# Side-chain substitutions in a minibinder for an Arthrobacter zinc finger protein

The target was the zinc finger DksA/TraR C4-type domain-containing protein from Arthrobacter.

Target sequence: MDTARFAAIIDDHIDSARAKIDTVLADIREVTAAAKDTPADDEHDPEGTTVSVERANEVSMLAALEASLVELLDARVRLDDGAYGICERCGEPIPEARLEIRPEARFCVACAAAARRR

Starting binder sequence: PSRATFRKKLAAAREFFKGASVSDGHLLRAIIIFVQSLIDDVEAEGNPDFDDIADELRDLKRDVEEKYAQR

Here is the predicted structure of the unmutated complex.
């Protein structure tokens, strides 16, 4: 395994997640401003409901991006420790193709799939 | 996990914090979550020999939280 290559991949994913967070925060500010400028009418305001749903979706996206950052930090630690790329369940190597797409992965494809079926 | 593994994760968390600016609130929050997960793992071991590590992790968490609050 090329440690320097995967360090760069992990660091790039960290930077990408931070940039996506900035985009989501900008979108939340825009959605919040639109809700302030569109007063709710009587009864069920579909536009108000739409804005509330959009805000909830963006908050969920932020939580997922923060969780992704945590997983990437943990992956960076495993890389520095020499434990990167080994499935934590079965001990087999995780394919490099999988790590190139999901550098935070702790399990091989089979073990990850088994965990999801539980 | 071994004591050595927990100490390496603590050291990495300290390095992440050292590199995080006050303006990077979501990175700071991610570090808080990472450190809390380590505290939970240490406590789950139930090993008194790890109490010093748990104390260091709690101190680090407090320091990151204080920086986050300055935002």
């Amino acid at each position: 395994m090329d440690t320097a290559r995967f360090a760069a991949i992990i660091d790039d994913h960290i930077d990408s997640a931070r940039a996506k967070i900035d985009t989501v925060l900008a979108d939340i500010r825009e959605v919040t401003a639109a809700a302030k400028d569109t007063p709710a009418d009587d009864e069920h305001d579909p536009e108000g409901t739409t804005v509330s749903v959009e805000r909830a979706n963006e908050v969920s996206m932020l939580a997922a991006l923060e969780a992704s950052l945590v997983e990437l930090l943990d992956a960076r630690v495993r890389l520095d420790d020499g434990a990167y790329g080994i499935c934590e369940r079965c001990g087999e190597p995780i394919p490099e193709a999988r790590l190139e797409i999901r550098p935070e992965a702790r399990f091989c494809v089979a073990c990850a799939a088994a965990a999801r079926r539980r | 996990p071994s004591r050595a593994t927990f100490r390496k994760k603590l050291a990495a968390a300290r390095e992440f914090f050292k590199g995080a600016s006050v303006s990077d609130g979501h990175l700071l929050r991610a570090i808080i979550i990472f450190v809390q997960s380590l505290i939970d793992d240490v406590e789950a071991e139930g090993n008194p020999d790890f109490d010093d590590i748990a104390d260091e992790l709690r101190d680090l968490k407090r320091d990151v939280e204080e920086k986050y609050a300055q935002r």

Every structure described here, and every gain, loss or lack of change, was estimated by computation rather than measured.

## 1. R29Y

The substitution R29Y, in the binder's second helix, was predicted to be damaging relative to the starting design. R29 had rested against target E66 and formed a salt bridge with it. Tyrosine has no positive charge to pair with that carboxylate, which may explain why the mutant could not be placed reliably on the target.

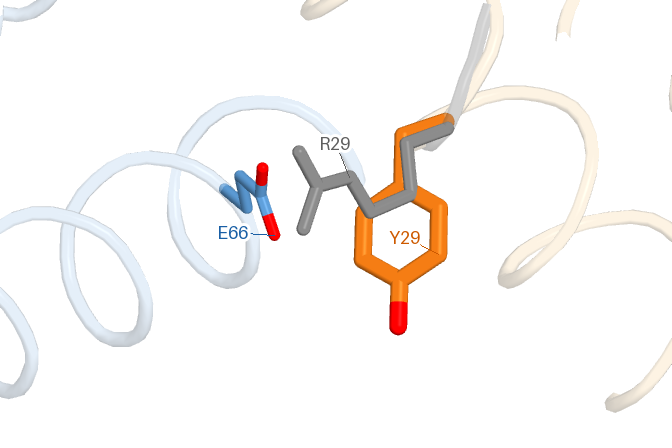
R29Y laid onto the earlier design's pose near target E66, with the old side chain in gray, the new one in orange and the target's residues in blue. The close-ups each come from a single predicted structure, whose polar contacts are dashed; the text follows the consensus of the predictions, so the two can differ.

## 2. F16L

In the binder's first helix, F16L was expected to hurt. The phenylalanine ring had covered target L73 and V77, two nonpolar residues a helical turn apart. The mutant gave no dependable model of the complex, but the smaller leucine plausibly buried less of this patch.

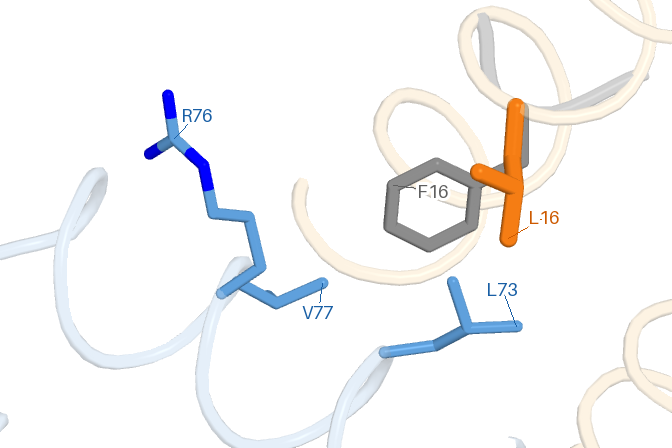
F16L overlaid on the earlier design's pose, with target L73, R76 and V77.

## 3. F16I and I33E

Together, F16I and I33E were predicted to be damaging. Binder F16 had lain against target L73 and V77, and I33, in the binder's second helix, against target V70. Where their replacements sat was uncertain. Losing the ring or bringing a charge up to a nonpolar valine could each have been costly, and this mutant did not separate the two.

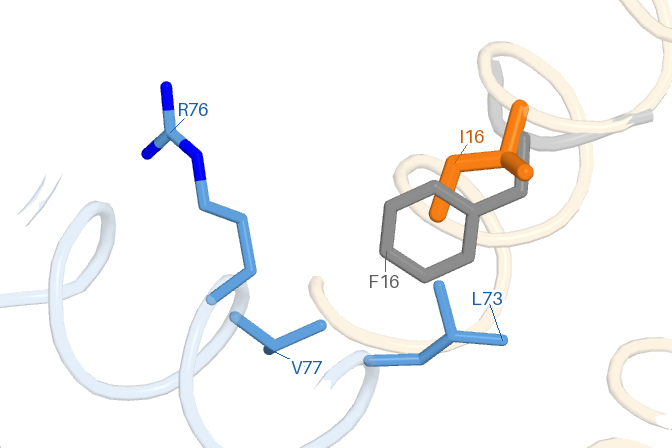
F16I superimposed on the earlier design's pose, beside target L73, R76 and V77.

## 4. R14K and R29Y

Pairing R14K with R29Y was expected to hurt. R14, in the binder's first helix, had no consistent partner on the target, whereas binder R29 had paired with target E66. No reliable arrangement emerged for the mutant. Since R29Y had been unfavorable alone, the result said little about the lysine.

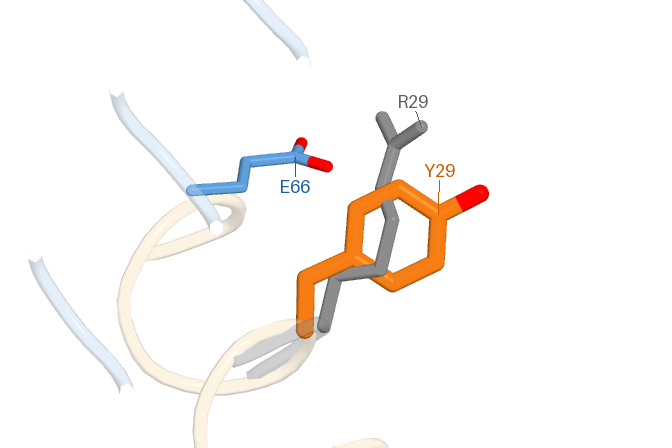
R29Y from the double mutant, laid onto the earlier design's pose near target E66.

## 5. A30M

A30M, in the binder's second helix, was predicted to be damaging. Alanine's methyl group had touched target L69, suggesting that the two helices approached closely here. Methionine may have been too long for the space, although its position could not be established.

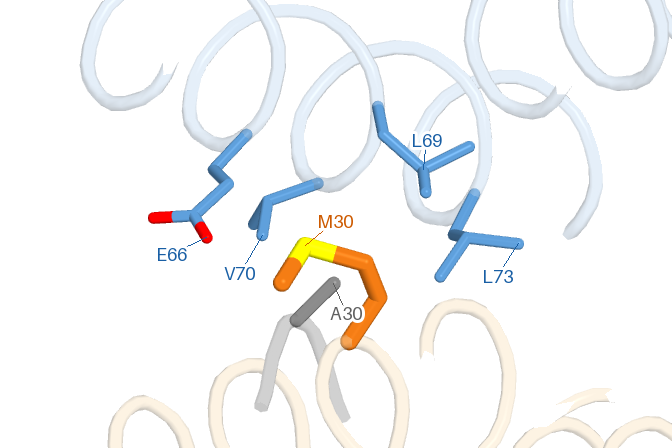
A30M with target E66, L69, V70 and L73.

## 6. K8Y and A30W

The mutant carrying K8Y and A30W was expected to hurt binding. K8, in the binder's first helix, had leaned on target D81 and made a salt bridge to it, while binder A30 had met target L69. The new complex was too uncertain to interpret. Tyrosine removed a charge and tryptophan added considerable bulk, so either or both could have been responsible.

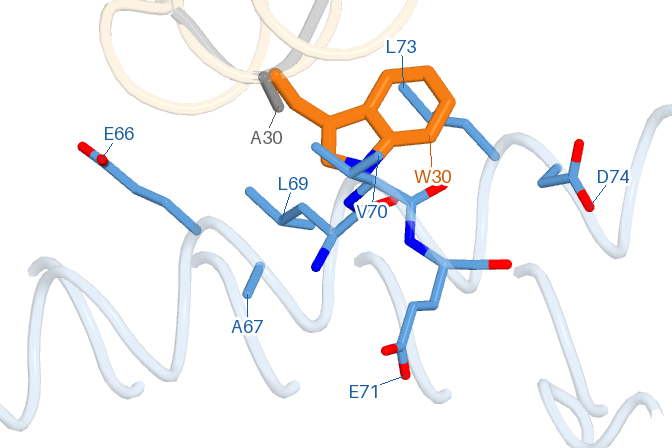
A30W overlaid on the earlier design's pose, among target E66, A67, L69, V70, E71, L73 and D74.

## 7. F34K

F34K, in the binder's second helix, was predicted to be damaging. F34 had packed against target V70 and D74. Lysine could in principle pair with that aspartate, but no convincing bound arrangement appeared. This site probably valued nonpolar surface more than a complementary charge.

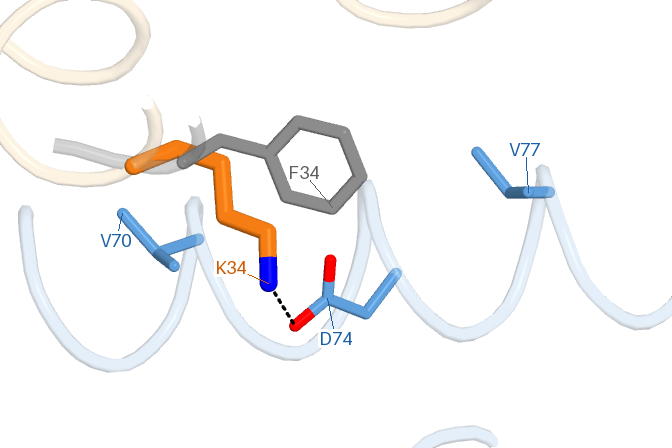
F34K with target V70, D74 and V77.

## 8. D24L

The substitution D24L, in the loop before the binder's second helix, was expected to hurt. D24 had formed a salt bridge with target R18, which leucine cannot do. Losing that pair was a likely cause, though the mutant's placement remained in doubt.

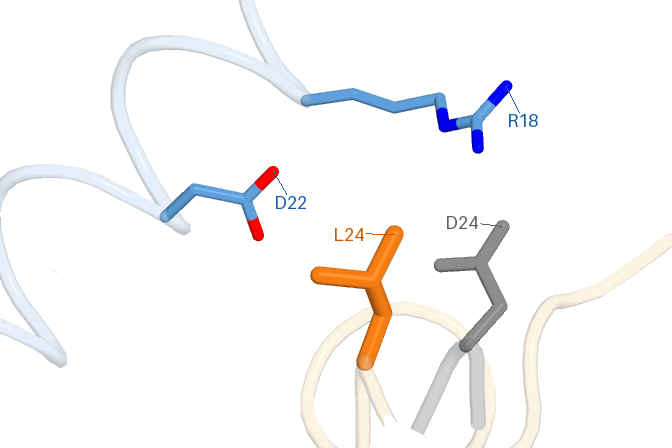
D24L near target R18 and D22.

## 9. A12M

In the binder's first helix, A12M was predicted to be tolerated, with little change either way. Alanine had touched only target V77. Methionine reached target R76 and D80 as well, and binder L27 gained a contact with target R18. The added contacts brought no evident benefit, so the starting design remained the running best.

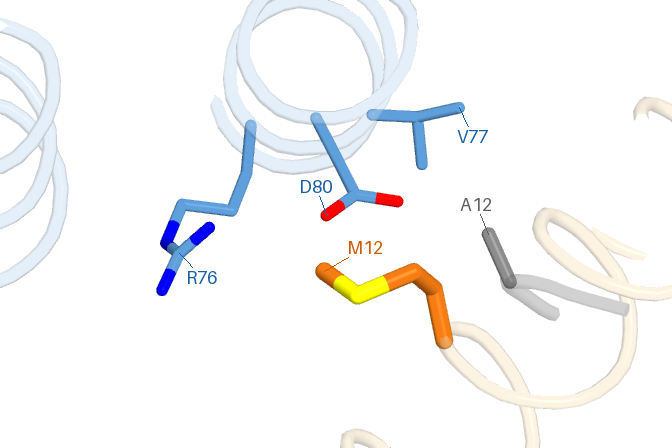
A12M with target R76, V77 and D80.

## 10. K9N and F16Y

K9N and F16Y, both in the binder's first helix, were predicted to be damaging in combination. K9 had made a salt bridge with target D74, and F16 had covered target L73 and V77. Asparagine lacked the charge, while tyrosine may have brought a hydroxyl onto a nonpolar patch. Without a trustworthy structure or the separate mutants, neither could be singled out.

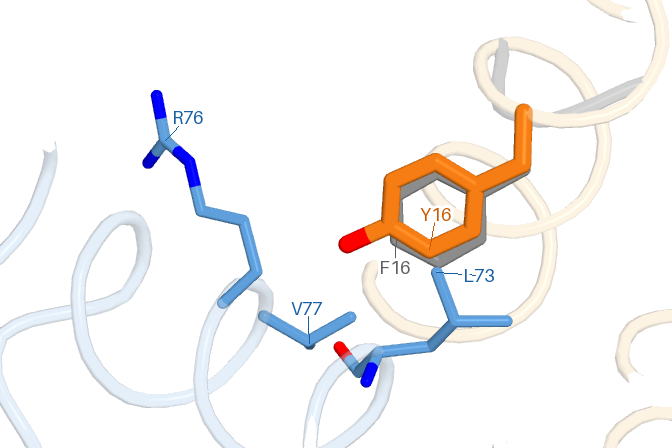
F16Y laid onto the earlier design's pose, with target L73, R76 and V77.

## 11. F34I

The binder substitution F34I was expected to hurt. It kept a nonpolar side chain where the ring had met target V70 and D74, yet how the mutant sat on the target was unresolved. Isoleucine branches right beside the backbone, and that shape may have fitted poorly here.

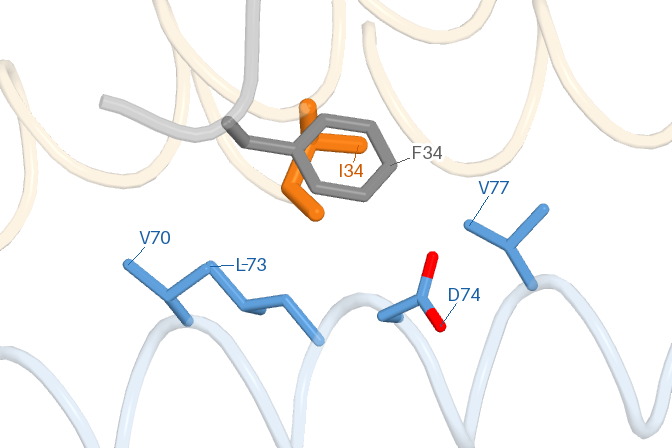
F34I with target V70, L73, D74 and V77.

## 12. I33L

I33L, in the binder's second helix, was predicted to be damaging. I33 had rested on target V70, and no reliable contacts could be assigned to its replacement. Because the two side chains are isomers, the result pointed to shape: moving the branch outward may have spoiled the fit against the valine.

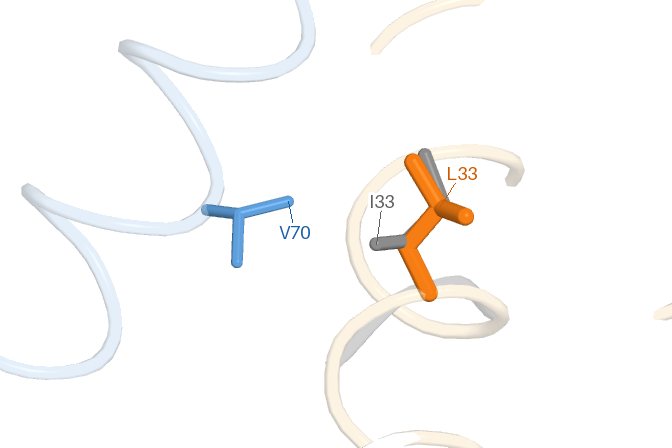
I33L superimposed on the earlier design's pose, next to target V70.

## 13. S37R

Farther along the binder's second helix, S37R was predicted to be advantageous. Serine had made no lasting contact, whereas arginine lay against target V70 and formed a salt bridge with target E71. Binder F34 also picked up target L73. Arginine seemed to suit the site by offering a hydrocarbon stem to the valine and a positive tip to the glutamate. This mutant became the running best.

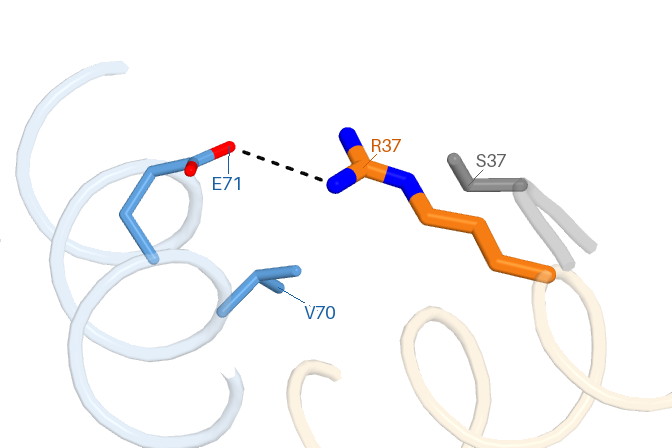
S37R with target V70 and E71.

## 14. A30G

Added to the design carrying S37R, A30G was expected to hurt severely. It removed the binder methyl group that had touched target L69, and the complex could no longer be modelled with confidence. Glycine also tends to destabilize helices, so lost packing and a looser backbone may both have contributed.

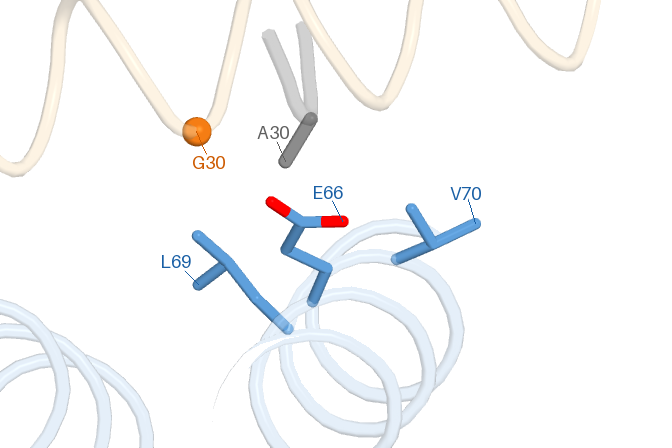
A30G with target E66, L69 and V70.

## 15. A30L

At the same binder position, A30L was predicted to be damaging. Leucine kept the contact with target L69 and added target E66, and binder F34 gained target V70. However, binder R29 no longer packed against target E66, nor binder R37 against target V70. The larger side chain apparently made room for itself at its neighbors' expense.

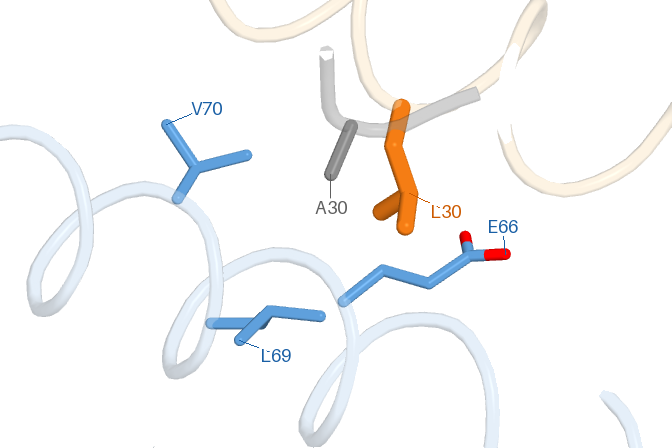
A30L beside target E66, L69 and V70.

## 16. F34L

The substitution F34L was expected to help greatly. In the running best, binder F34 had touched target L73, D74 and V77. Leucine retained L73 and D74, and binder A30 gained target V70. Meanwhile, binder K8 lost its salt bridge to target D81, binder H26 its hydrogen bond to target E66, and binder R37 its packing against target V70.

These contacts did not explain so large a gain. Leucine is smaller than phenylalanine and more comfortable in a helix than isoleucine, so it may have let the helices settle together better. F34L was carried forward with S37R.

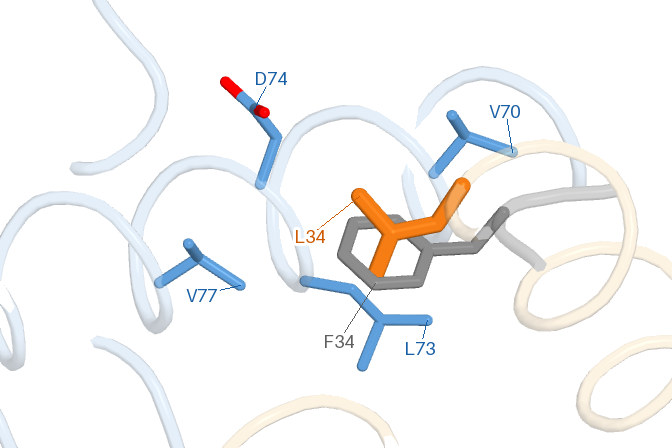
F34L with target V70, L73, D74 and V77.

## 17. K9R and E15R

In the binder's first helix, K9R and E15R together were predicted to be advantageous. In the running best, K9 had touched target V77 and paired with target D81, and R9 did the same. E15 had lacked a stable partner, whereas R15 formed a salt bridge with target D80. Reversing a negative charge near an acidic surface was a plausible source of the gain, but neither substitution was tested alone. Both entered the running best.

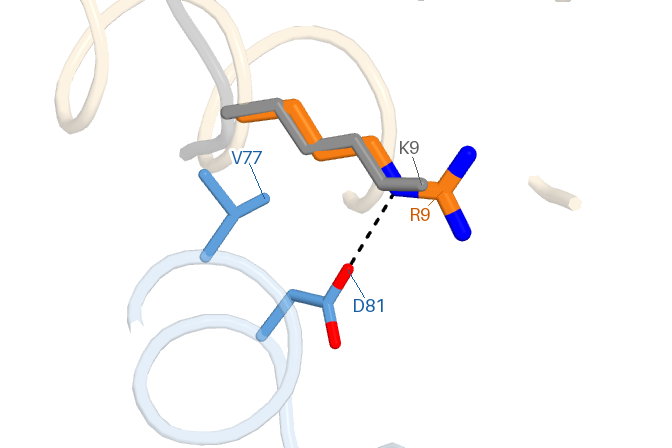
K9R with target V77 and D81.

## 18. I33V

The binder substitution I33V was predicted to be tolerated, faring about as well as the running best. Valine preserved the contact with target V70, and binder H26 regained its hydrogen bond to target E66. Valine, unlike leucine, shares isoleucine's branch at the beta carbon, which may have been the feature that mattered. The substitution was not kept.

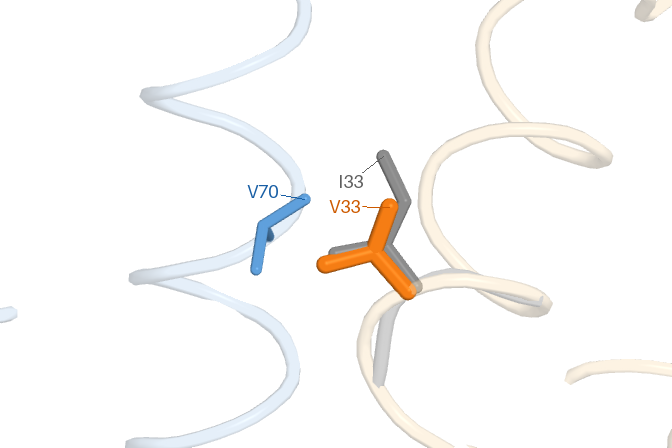
I33V next to target V70.

## The final design and what the target favored

The overall best was mutant 17, carrying K9R, E15R, F34L and S37R. It was predicted to be far better than the starting design, and its interface was modelled with confidence.

Final binder sequence: PSRATFRKRLAAARRFFKGASVSDGHLLRAIIILVQRLIDDVEAEGNPDFDDIADELRDLKRDVEEKYAQR

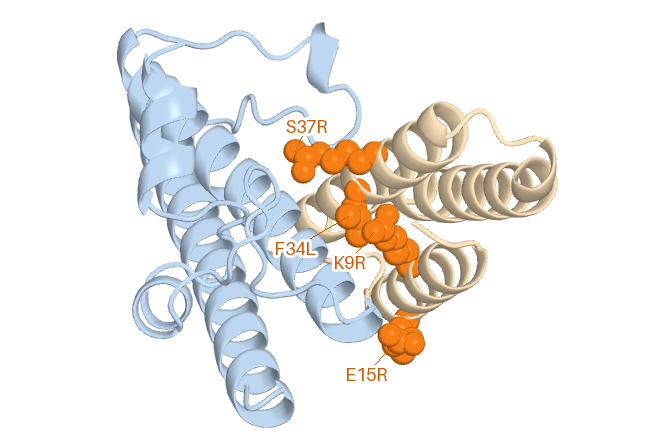
The whole final complex, with the target in pale blue, the binder in pale orange and the side chains that differ from the start as orange spheres.

The predictions favored a closely fitted nonpolar center over target L69, V70, L73 and V77. On the binder, this meant phenylalanine at 16, alanine at 30, isoleucine or valine at 33, and leucine at 34. To one side, binder H26 and L27 rested against target I21 and R18, and to the other, binder T5 and K8 touched target D81.

Around that center, the predictions favored complementary charges. Binder arginines at 9, 15, 29 and 37 paired with target D81, D80, E66 and E71, respectively, although R37 also lay near the like charge of target R106. Binder D24 supplied the negative partner for target R18.

The changes to avoid, by these estimates, were removing the binder's charge at 24 or 29, putting glycine or a bulky residue at 30, using leucine at 16 or 33, and placing lysine or isoleucine at 34. Nonpolar character alone was not enough, since each central position appeared to prefer a particular size and shape.